User: My target is the transcobalamin-like C-terminal domain-containing protein of Ligilactobacillus pobuzihii, and my binder is an antibody Fv.

Target: MVGCSTNKSNQTTKPNNQISVTYQLQNNGKKIAEKKVHTKKNAKVITGLKKAWTVKDKEGMITSIDGHQQDTDKNIFWTYTINDKTIKKGAQEQKVKNNDKVTFNLSKYQDD

Starting design: VH: EVQLVESGGGLVQPGGSLRLSCAASGLTLRIFTLRWVRQAPGKGLEWVSLIDFLNDIAYADSVKGRFIISRHNSKNILYLQMNSLRAEDTAVYFCARSMFGGIMGVWGQGTAVTVSA VL: DIQLTQSPSFLSASVGDRVTITCRASQGIDDDLAWYQQKPGRAPKLLIYAADSLYSGVPSRFSGSGSGTVFTLTISSLQPEDFATYYCQQDLDETLTFGQGTKLEIK

Predicted structure:
């Protein structure tokens, strides 16, 4: 931590462990926003999402991204993929890798 | 206060059926992943089944084809229909709500099922 | 199918002791490992998630460490209420598995 004596290159702010992740938002499969974010290596999905947009959550469930609100009464939920693969793990536990594309989609699910 | 309460356990003969219930208060089951976990007498924990908020369902291999998980949204109750019961299904059955992924921060107290002739 | 093996299966210790329980996974599971405490006749209680994150309300004498295939639960100063069975659980995927348990008894 200290101080004065990190090596002479401490003024060089090259981030160790930094990765680049692309986040996309969709509404019913239609792209509505996209941002490229930089995070630490091994960051969780939620970290970059919150850097990109305002996120509201409740007990680990995301309820709103960039003002786009879930509606649980109408079975409208946020879900996400990483590199087009559906991810069931919560955004607070799932890690991202360099150059991942994380897509959040807000859509209606049938059944109740 | 969040609470899960299981019921419906009992004594049943091999080949019989039981329906377990898990009533929730202080939380809406619809928006969480819900799980059944069982524990045979003197044994460890075994995951049995889940249903998530997208209504995707999964079962442990040991119960596939015999057990059916379901959720009644307006009653806020999780069910486990257990058919073709076997002696090895004898256990205390817990329902649980997942906190993140598969980690379970809220558990019921369990309901006992005994399968014997 | 990911198997978890705990060691020891049984541990006898005194109040005030430091104890360590190990969980070994049959394949890499990153930090997707939880620890539970269970007392006889009761439901399991979550202690640690994500290998080293303390669940809300759990005393700080509990700690977890590890990643990949080997994980530990440590109780730094054993209290009377800590005598219980401890289980590790992987959550790499939806098909959860638990370790066989470690029973911690009063010496």
């Amino acid at each position: 931590m200290v101080g004065c004596s990190t090596n002479k290159s401490n003024q060089t702010t090259k981030p160790n462990n930094q990765i680049s992740v692309t986040y996309q938002l969709q509404n019913n499969g239609k792209k509505i926003a996209e941002k490229k974010v930089h995070t630490k290596k091994n960051a969780k999905v939620i970290t970059g999402l919150k850097k990109a947009w305002t996120v509201k959550d409740k007990e680990g469930m995301i309820t709103s991204i960039d003002g786009h609100q879930q509606d649980t009464d109408k079975n409208i939920f946020w879900t996400y993929t990483i590199n087009d693969k559906t991810i069931k793990k919560g955004a607070q536990e799932q890690k991202v890798k360099n150059n991942d594309k994380v897509t959040f989609n807000l859509s209606k699910y049938q059944d109740d | 206060e969040v609470q899960l309460v299981e019921s419906g356990g009992g004594l049943v003969q091999p080949g019989g059926s039981l329906r377990l219930s898990c009533a929730a208060s202080g939380l809406t089951l619809r928006i969480f992943t819900l799980r059944w976990v069982r524990q045979a007498p003197g044994k460890g924990l075994e995951w049995v089944s889940l249903i998530d908020f997208l209504n995707d369902i999964a079962y442990a291999d040991s119960v596939k084809g015999r057990f059916i998980i379901s959720r009644h949204n307006s009653k806020n109750i999780l069910y486990l229909q257990m058919n073709s019961l076997r002696a090895e299904d004898t256990a205390v059955y817990f329902c649980a709500r997942s906190m993140f992924g598969g980690i379970m921060g809220v558990w019921g107290q369990g309901t006992a099922v005994t399968v014997s002739a | 199918d990911i198997q978890l093996t705990q060691s020891p299966s049984f541990l006898s210790a005194s109040v005030g002791d430091r104890v360590t329980i190990t969980c070994r996974a049959s394949q890499g599971i990153d930090d997707d490992l939880a620890w539970y405490q269970q007392k006889p006749g009761r439901a399991p209680k979550l202690l640690i998630y994500a290998a080293d994150s303390l669940y809300s309300g759990v005393p700080s004498r509990f700690s977890g460490s590890g990643s990949g295939t080997v994980f530990t639960l440590t109780i730094s100063s054993l209290q009377p209420e800590d005598f219980a069975t401890y289980y590790c659980q992987q959550d790499l995927d939806e098909t959860l598995t638990f370790g066989q348990g470690t029973k911690l008894e009063i010496k």

How does it sit?

Advisor: All structures and binding effects here are predictions, and none of these binders has been made or assayed. H: and L: mark the heavy and light chains, target residues have no prefix, and each chain is numbered sequentially.

H:Ile31, H:Phe53 and H:Leu54 cover a hydrophobic patch that includes Met61, Phe77 and Tyr109. Salt bridges join H:Asp52 and H:Asp56 to Lys88, H:Arg97 to Glu59, and the CDR-L1 aspartates to Lys89 and Lys95.

User: H:Met99 in CDR-H3 only grazes Glu59. Would tyrosine in its place be an upgrade?

Advisor: No, the prediction is more of a wash. The ring rests on Gly60 and Met61, but H:Phe100 loses its packing on Glu93, perhaps offsetting that. The starting design stays.

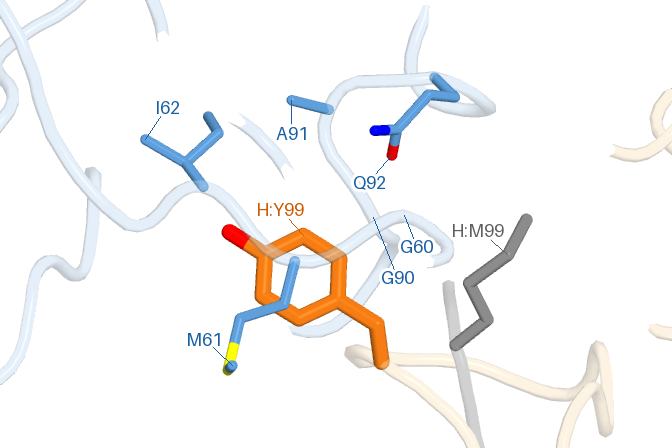
Tyrosine in place of H:Met99 near Gly60 and Met61, with the old side chain overlaid in gray, the new one orange and target residues blue. Only one of the repeated predictions is pictured each time, with dashes for its possible hydrogen bonds; the discussion ignores those that don't recur across predictions.

User: H:Arg30 contacts Asn75, Phe77 and Asp112, while L:Asp91 sits near the like-charged Glu93. What follows from isoleucine in place of H:Arg30, serine in place of L:Asp91 and tyrosine in place of H:Met99?

Advisor: Predicted binding becomes stronger, and all three swaps enter the best design so far. The pose shifts, H:Ile30 and H:Ile31 settle against Phe77 and Tyr109, and H:Tyr99 adds a hydrogen bond to the Trp78 backbone. L:Ser91 makes little contact. Better hydrophobic cover and less repulsion may both help, though their shares cannot be separated.

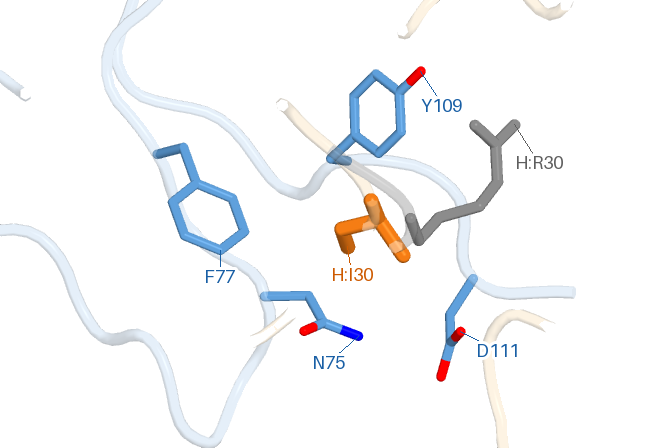
Isoleucine in place of H:Arg30 near Phe77 and Tyr109, with the old binder laid onto the new pose.

User: L:Asp31 now forms a salt bridge with Lys44. What does alanine in its place do to affinity?

Advisor: It reduces predicted affinity. Alanine hardly reaches Lys44, and new contacts elsewhere apparently cannot replace the charge pair.

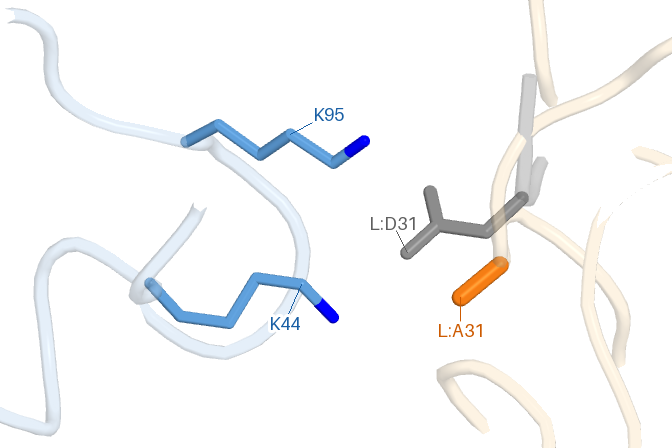
Alanine in place of L:Asp31, with Lys44 and Lys95.

User: H:Phe53 lies against Thr86 and Lys88, its backbone hydrogen-bonded to Tyr109. H:Arg97 pairs with Glu59, and H:Ile103 leans on Glu93. Would isoleucine in place of both H:Phe53 and H:Arg97, with tryptophan in place of H:Ile103, be an upgrade?

Advisor: No, a large predicted downgrade. The tryptophan hydrogen-bonds to Glu93, but H:Ile53 only skims Tyr109, and the Glu59 salt bridge disappears, as does one between L:Glu94 and Lys88. Those losses probably outweigh the gain.

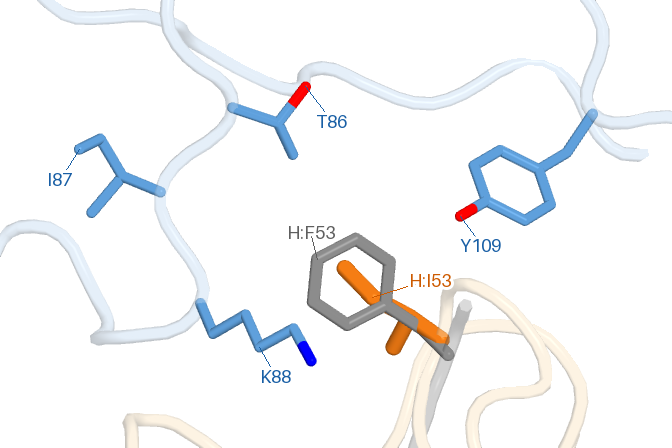
Isoleucine in place of H:Phe53, with Thr86, Lys88 and Tyr109.

User: H:Phe100 lightly brushes the region around Gly90. What is the consequence of arginine in its place, with leucine in place of H:Phe53 and asparagine in place of H:Ile103?

Advisor: Modelled binding becomes far weaker. This candidate cannot be placed reliably on the target, so contacts offer no explanation.

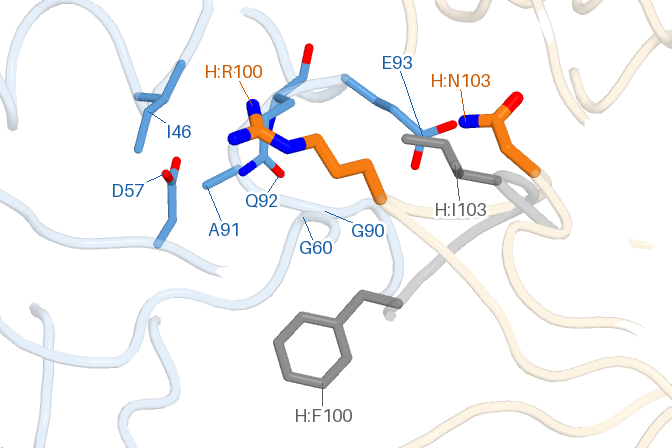
Arginine in place of H:Phe100 and asparagine in place of H:Ile103, laid onto the earlier pose near Gly90 and Glu93.

User: H:Gly101 shares a backbone hydrogen bond with Lys88, and L:Tyr55 just reaches Glu59. What happens to affinity with tryptophan in place of H:Gly101, aspartate in place of L:Tyr55 and isoleucine in place of H:Phe53?

Advisor: It is predicted to fall. Tryptophan lies against Lys88 and Lys89 without that backbone bond, while the other two new residues make scant contact. Added bulk may be a poor substitute for close backbone pairing.

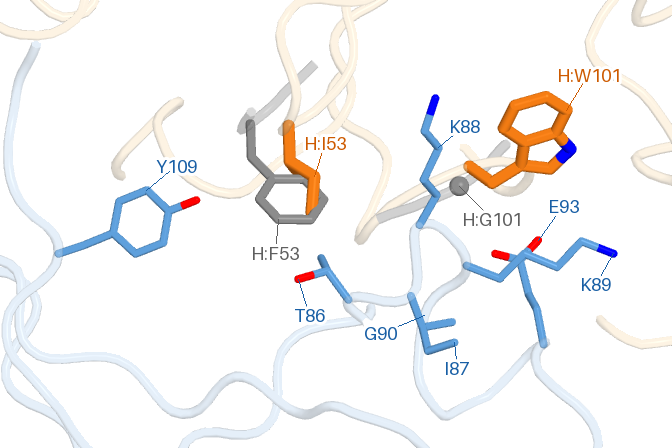
Tryptophan in place of H:Gly101 and isoleucine in place of H:Phe53, with Thr86, Lys88 and Lys89.

User: H:Thr28 rests on Phe77. Suppose we put methionine in its place, leucine in place of H:Phe53 and asparagine in place of L:Tyr55. Is that an upgrade?

Advisor: No, a computed downgrade. Methionine meets Asn75 instead, and asparagine only brushes Glu59 and Gly60. Leucine keeps little of the ring's packing and loses the bond to Tyr109, suggesting that hydrophobicity alone is insufficient there.

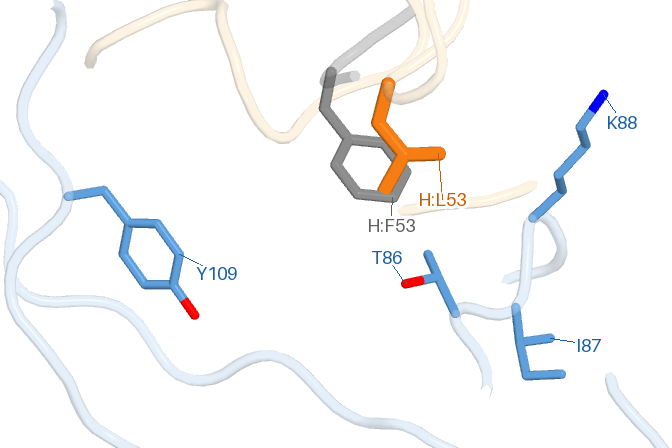
Leucine in place of H:Phe53, with Thr86, Lys88 and Tyr109.

User: L:Asp30 forms a salt bridge with Lys95. How does binding respond to tyrosine in place of both L:Asp30 and H:Thr28, plus isoleucine in place of H:Gly101?

Advisor: It is expected to weaken. H:Tyr28 gains Thr72 and Asp73 as partners, and isoleucine contacts Lys88 and Lys89. However, the salt bridge and the glycine's backbone bond both go, and either loss could matter.

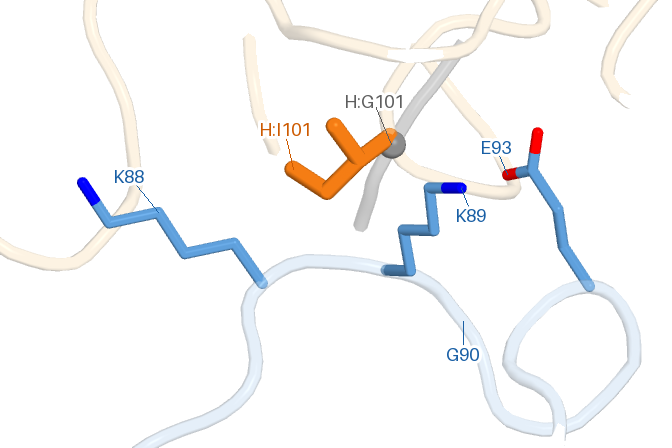
Isoleucine in place of H:Gly101, with Lys88 and Lys89.

User: What do tyrosine in place of H:Phe53, leucine in place of H:Gly101 and arginine in place of L:Asp30 do to affinity?

Advisor: They sharply reduce predicted affinity. Tyrosine hydrogen-bonds to the Ile87 backbone, and leucine's backbone bonds to Glu93 rather than Lys88. Arginine brings positive charge beside Lys89 and Lys95, making repulsion a plausible contributor.

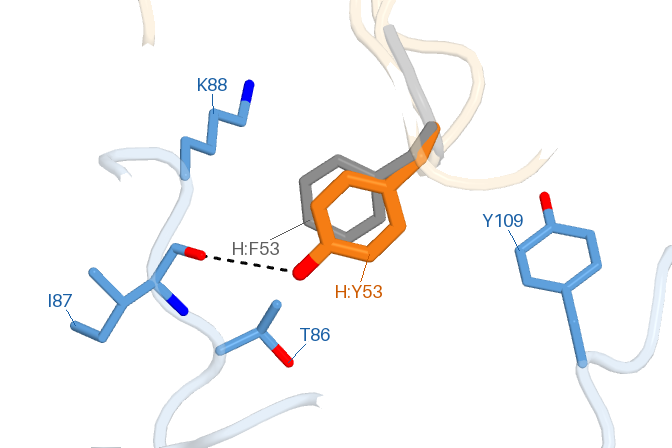
Tyrosine in place of H:Phe53, with Ile87 and Tyr109.

User: H:Phe32 touches Met61, while H:Tyr99 covers Gly60 and Met61 and bonds to Trp78. Would isoleucine in place of H:Phe32, leucine in place of H:Tyr99 and asparagine in place of H:Ile103 improve binding?

Advisor: No, they are modelled as a downgrade. Asparagine hydrogen-bonds to Glu93, but isoleucine scarcely meets Met61, and leucine lies on Glu59 and Gly60 with no hydroxyl to offer Trp78. The two rings may fit this surface better.

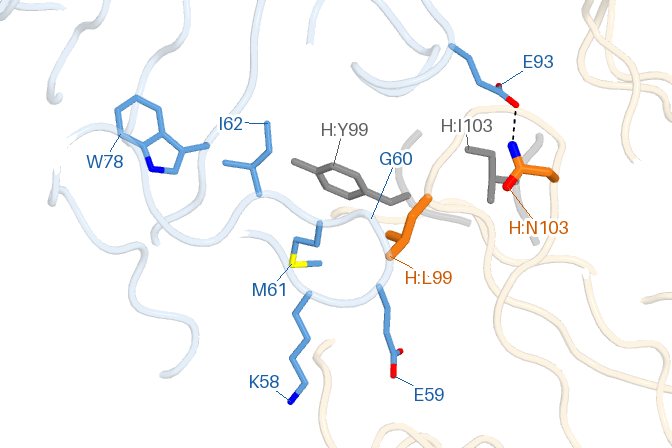
Leucine in place of H:Tyr99 and asparagine in place of H:Ile103, with Gly60, Met61, Trp78 and Glu93.

User: Framework residue L:Tyr49 sits against Gln92. What follows from leucine in its place, serine in place of H:Phe53 and glutamate in place of L:Asp30?

Advisor: Computed binding becomes weaker. Leucine still meets Gln92, but serine gives up the ring's packing, and glutamate loses the Lys95 salt bridge despite keeping the charge. Side-chain length may matter to that pairing too.

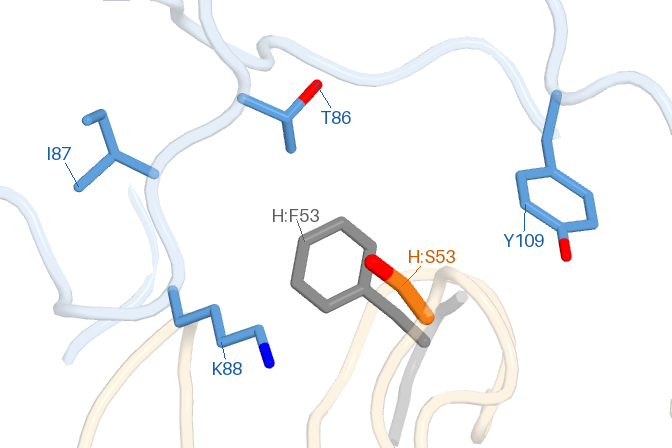
Serine in place of H:Phe53, with Thr86, Lys88 and Tyr109.

User: How does affinity change with serine in place of H:Thr28, tryptophan in place of H:Tyr99 and valine in place of L:Asp30?

Advisor: It drops in the prediction. Serine leaves Phe77, tryptophan keeps Met61 but loses Gly60 and Trp78, and valine touches Lys95 without pairing charges. These losses probably add up.

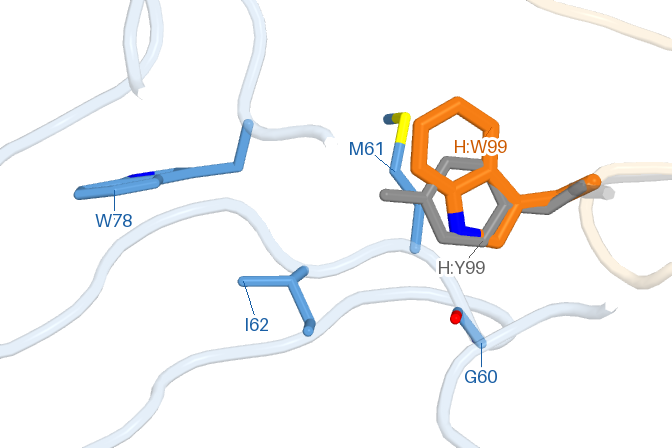
Tryptophan in place of H:Tyr99, with Gly60, Met61 and Trp78.

User: H:Ile31 nestles against Phe77 and Tyr109. Would leucine in its place be an upgrade?

Advisor: No, a predicted downgrade. Leucine keeps both partners and adds Thr79, but H:Phe53 loses its backbone bond to Tyr109. Different branching may disturb the neighboring loop's fit.

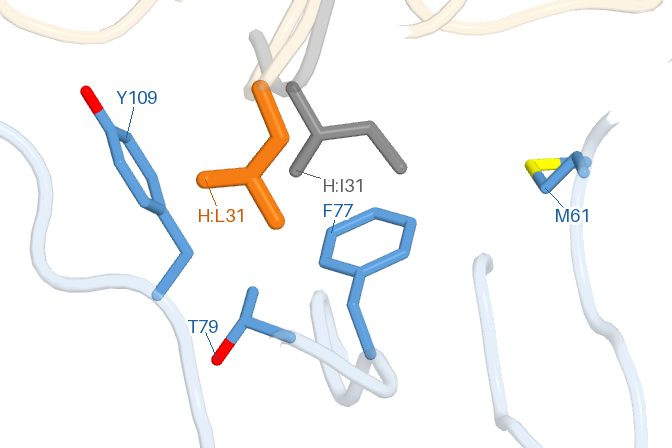
Leucine in place of H:Ile31, with Phe77, Thr79 and Tyr109.

User: H:Phe100 has only glancing contact with Thr79, Lys88, Lys89, Gly90 and Glu93. What consequence does glutamine in its place have?

Advisor: Predicted binding becomes stronger, and the swap joins the best design so far. Its backbone hydrogen-bonds to that of Gly90, the H:Gly102 backbone bonds to Glu93, and H:Leu54 gains contact with Lys88. Since the new bonds use the loop's backbone, removing the ring probably lets CDR-H3 seat better.

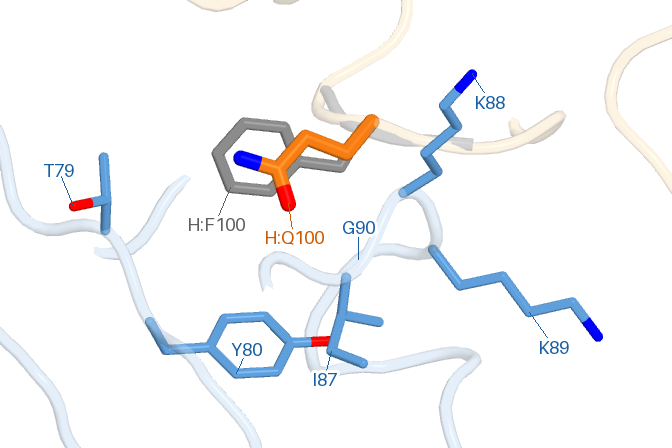
Glutamine in place of H:Phe100, with Lys88, Lys89 and Gly90.

User: L:Asp30 still pairs with Lys95. What does glycine in its place do to affinity?

Advisor: It lowers computed affinity. Glycine makes no lasting target contact, and this lone swap points more directly to the salt bridge's value, although added flexibility could contribute.

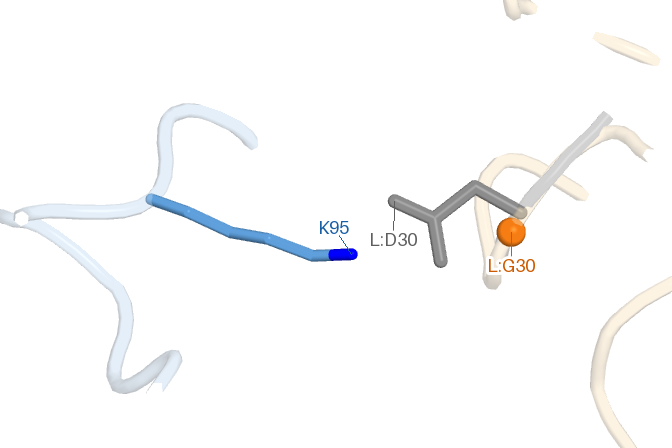
Glycine in place of L:Asp30, with Lys95.

User: H:Asp52 and L:Glu94 both form salt bridges with Lys88. Would glutamate in place of H:Asp52, threonine in place of L:Glu94 and phenylalanine in place of H:Ile103 be an upgrade?

Advisor: No, a downgrade is expected. Glutamate retains its bridge and phenylalanine still rests on Glu93, but threonine loses touch with the target. H:Phe53 also leaves Thr86 and Lys88 and loses its backbone bond, so disruption around Lys88 is a likely cause.

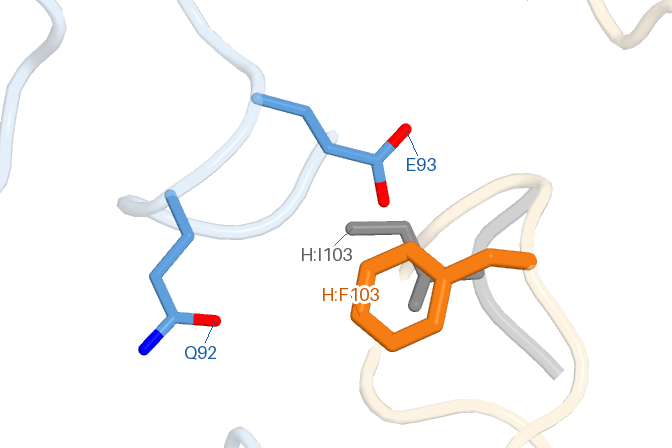
Phenylalanine in place of H:Ile103, with Gln92 and Glu93.

User: H:Leu54 in CDR-H2 presses on Thr86 and Lys88. How does phenylalanine in its place affect binding?

Advisor: Modelled binding becomes far weaker. The new ring keeps both partners, but H:Phe53 loses them and lies against Tyr109. The larger residue seems to crowd out its neighbor.

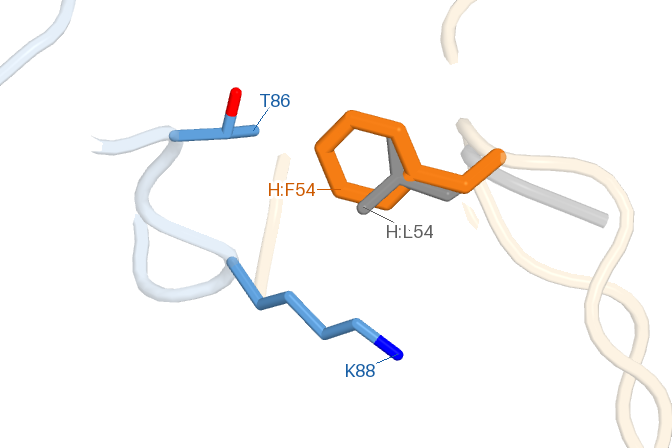
Phenylalanine in place of H:Leu54, with Thr86 and Lys88.

User: H:Thr33 and H:Met104 lack consistent target contacts, while H:Phe53 still meets Thr86, Lys88 and Tyr109. What do aspartate in place of H:Thr33, leucine in place of H:Met104 and tryptophan in place of H:Phe53 do to affinity?

Advisor: They raise predicted affinity, and all three are kept. Tryptophan spans Lys88 and Tyr109, retains the backbone bond to Tyr109, and hydrogen-bonds to the Lys88 backbone. Its broad ring and NH donor offer a plausible explanation, but the other swaps could help indirectly, though neither settles on the target.

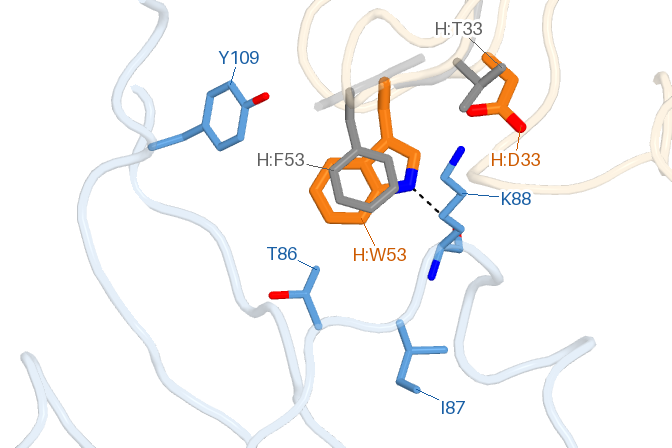
Tryptophan in place of H:Phe53 and aspartate in place of H:Thr33, with Lys88 and Tyr109.

User: Which candidate is best overall?

Advisor: That last one, which has a confidently modelled interface and is predicted to bind far better than the start. It carries H:Ile30, H:Asp33, H:Trp53, H:Tyr99, H:Gln100, H:Leu104 and L:Ser91.

Final design: VH: EVQLVESGGGLVQPGGSLRLSCAASGLTLIIFDLRWVRQAPGKGLEWVSLIDWLNDIAYADSVKGRFIISRHNSKNILYLQMNSLRAEDTAVYFCARSYQGGILGVWGQGTAVTVSA VL: DIQLTQSPSFLSASVGDRVTITCRASQGIDDDLAWYQQKPGRAPKLLIYAADSLYSGVPSRFSGSGSGTVFTLTISSLQPEDFATYYCQQSLDETLTFGQGTKLEIK

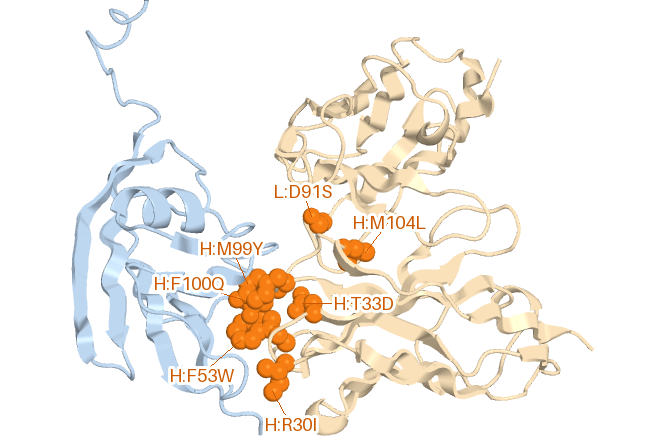
The whole final complex, with the target pale blue, the binder pale orange and side chains that differ from the start as orange spheres.

User: So what does this target want from a binder?

Advisor: The predictions favor isoleucines at H:30 and H:31 over Phe77 and Tyr109, with the rings of H:Phe32 and H:Tyr99 against Met61. Around Lys88, they favor tryptophan at H:53 beside leucine at H:54. In CDR-H3, they favor H:Gln100 followed by glycines, allowing backbone hydrogen bonds, and H:Ile103 against Gln92 and Glu93.

They also favor complementary charges: H:Asp52 and H:Asp56 for Lys88, the CDR-L1 aspartates for Lys44 and Lys95, and H:Arg97 for Glu59.

Single swaps argue against stripping the charge from L:30 or L:31, leucine at H:31 and phenylalanine at H:54. Small or aliphatic residues at H:53, bulk at H:101 and positive charge at L:30 also look unfavorable, though less certainly, because they only appear alongside other swaps.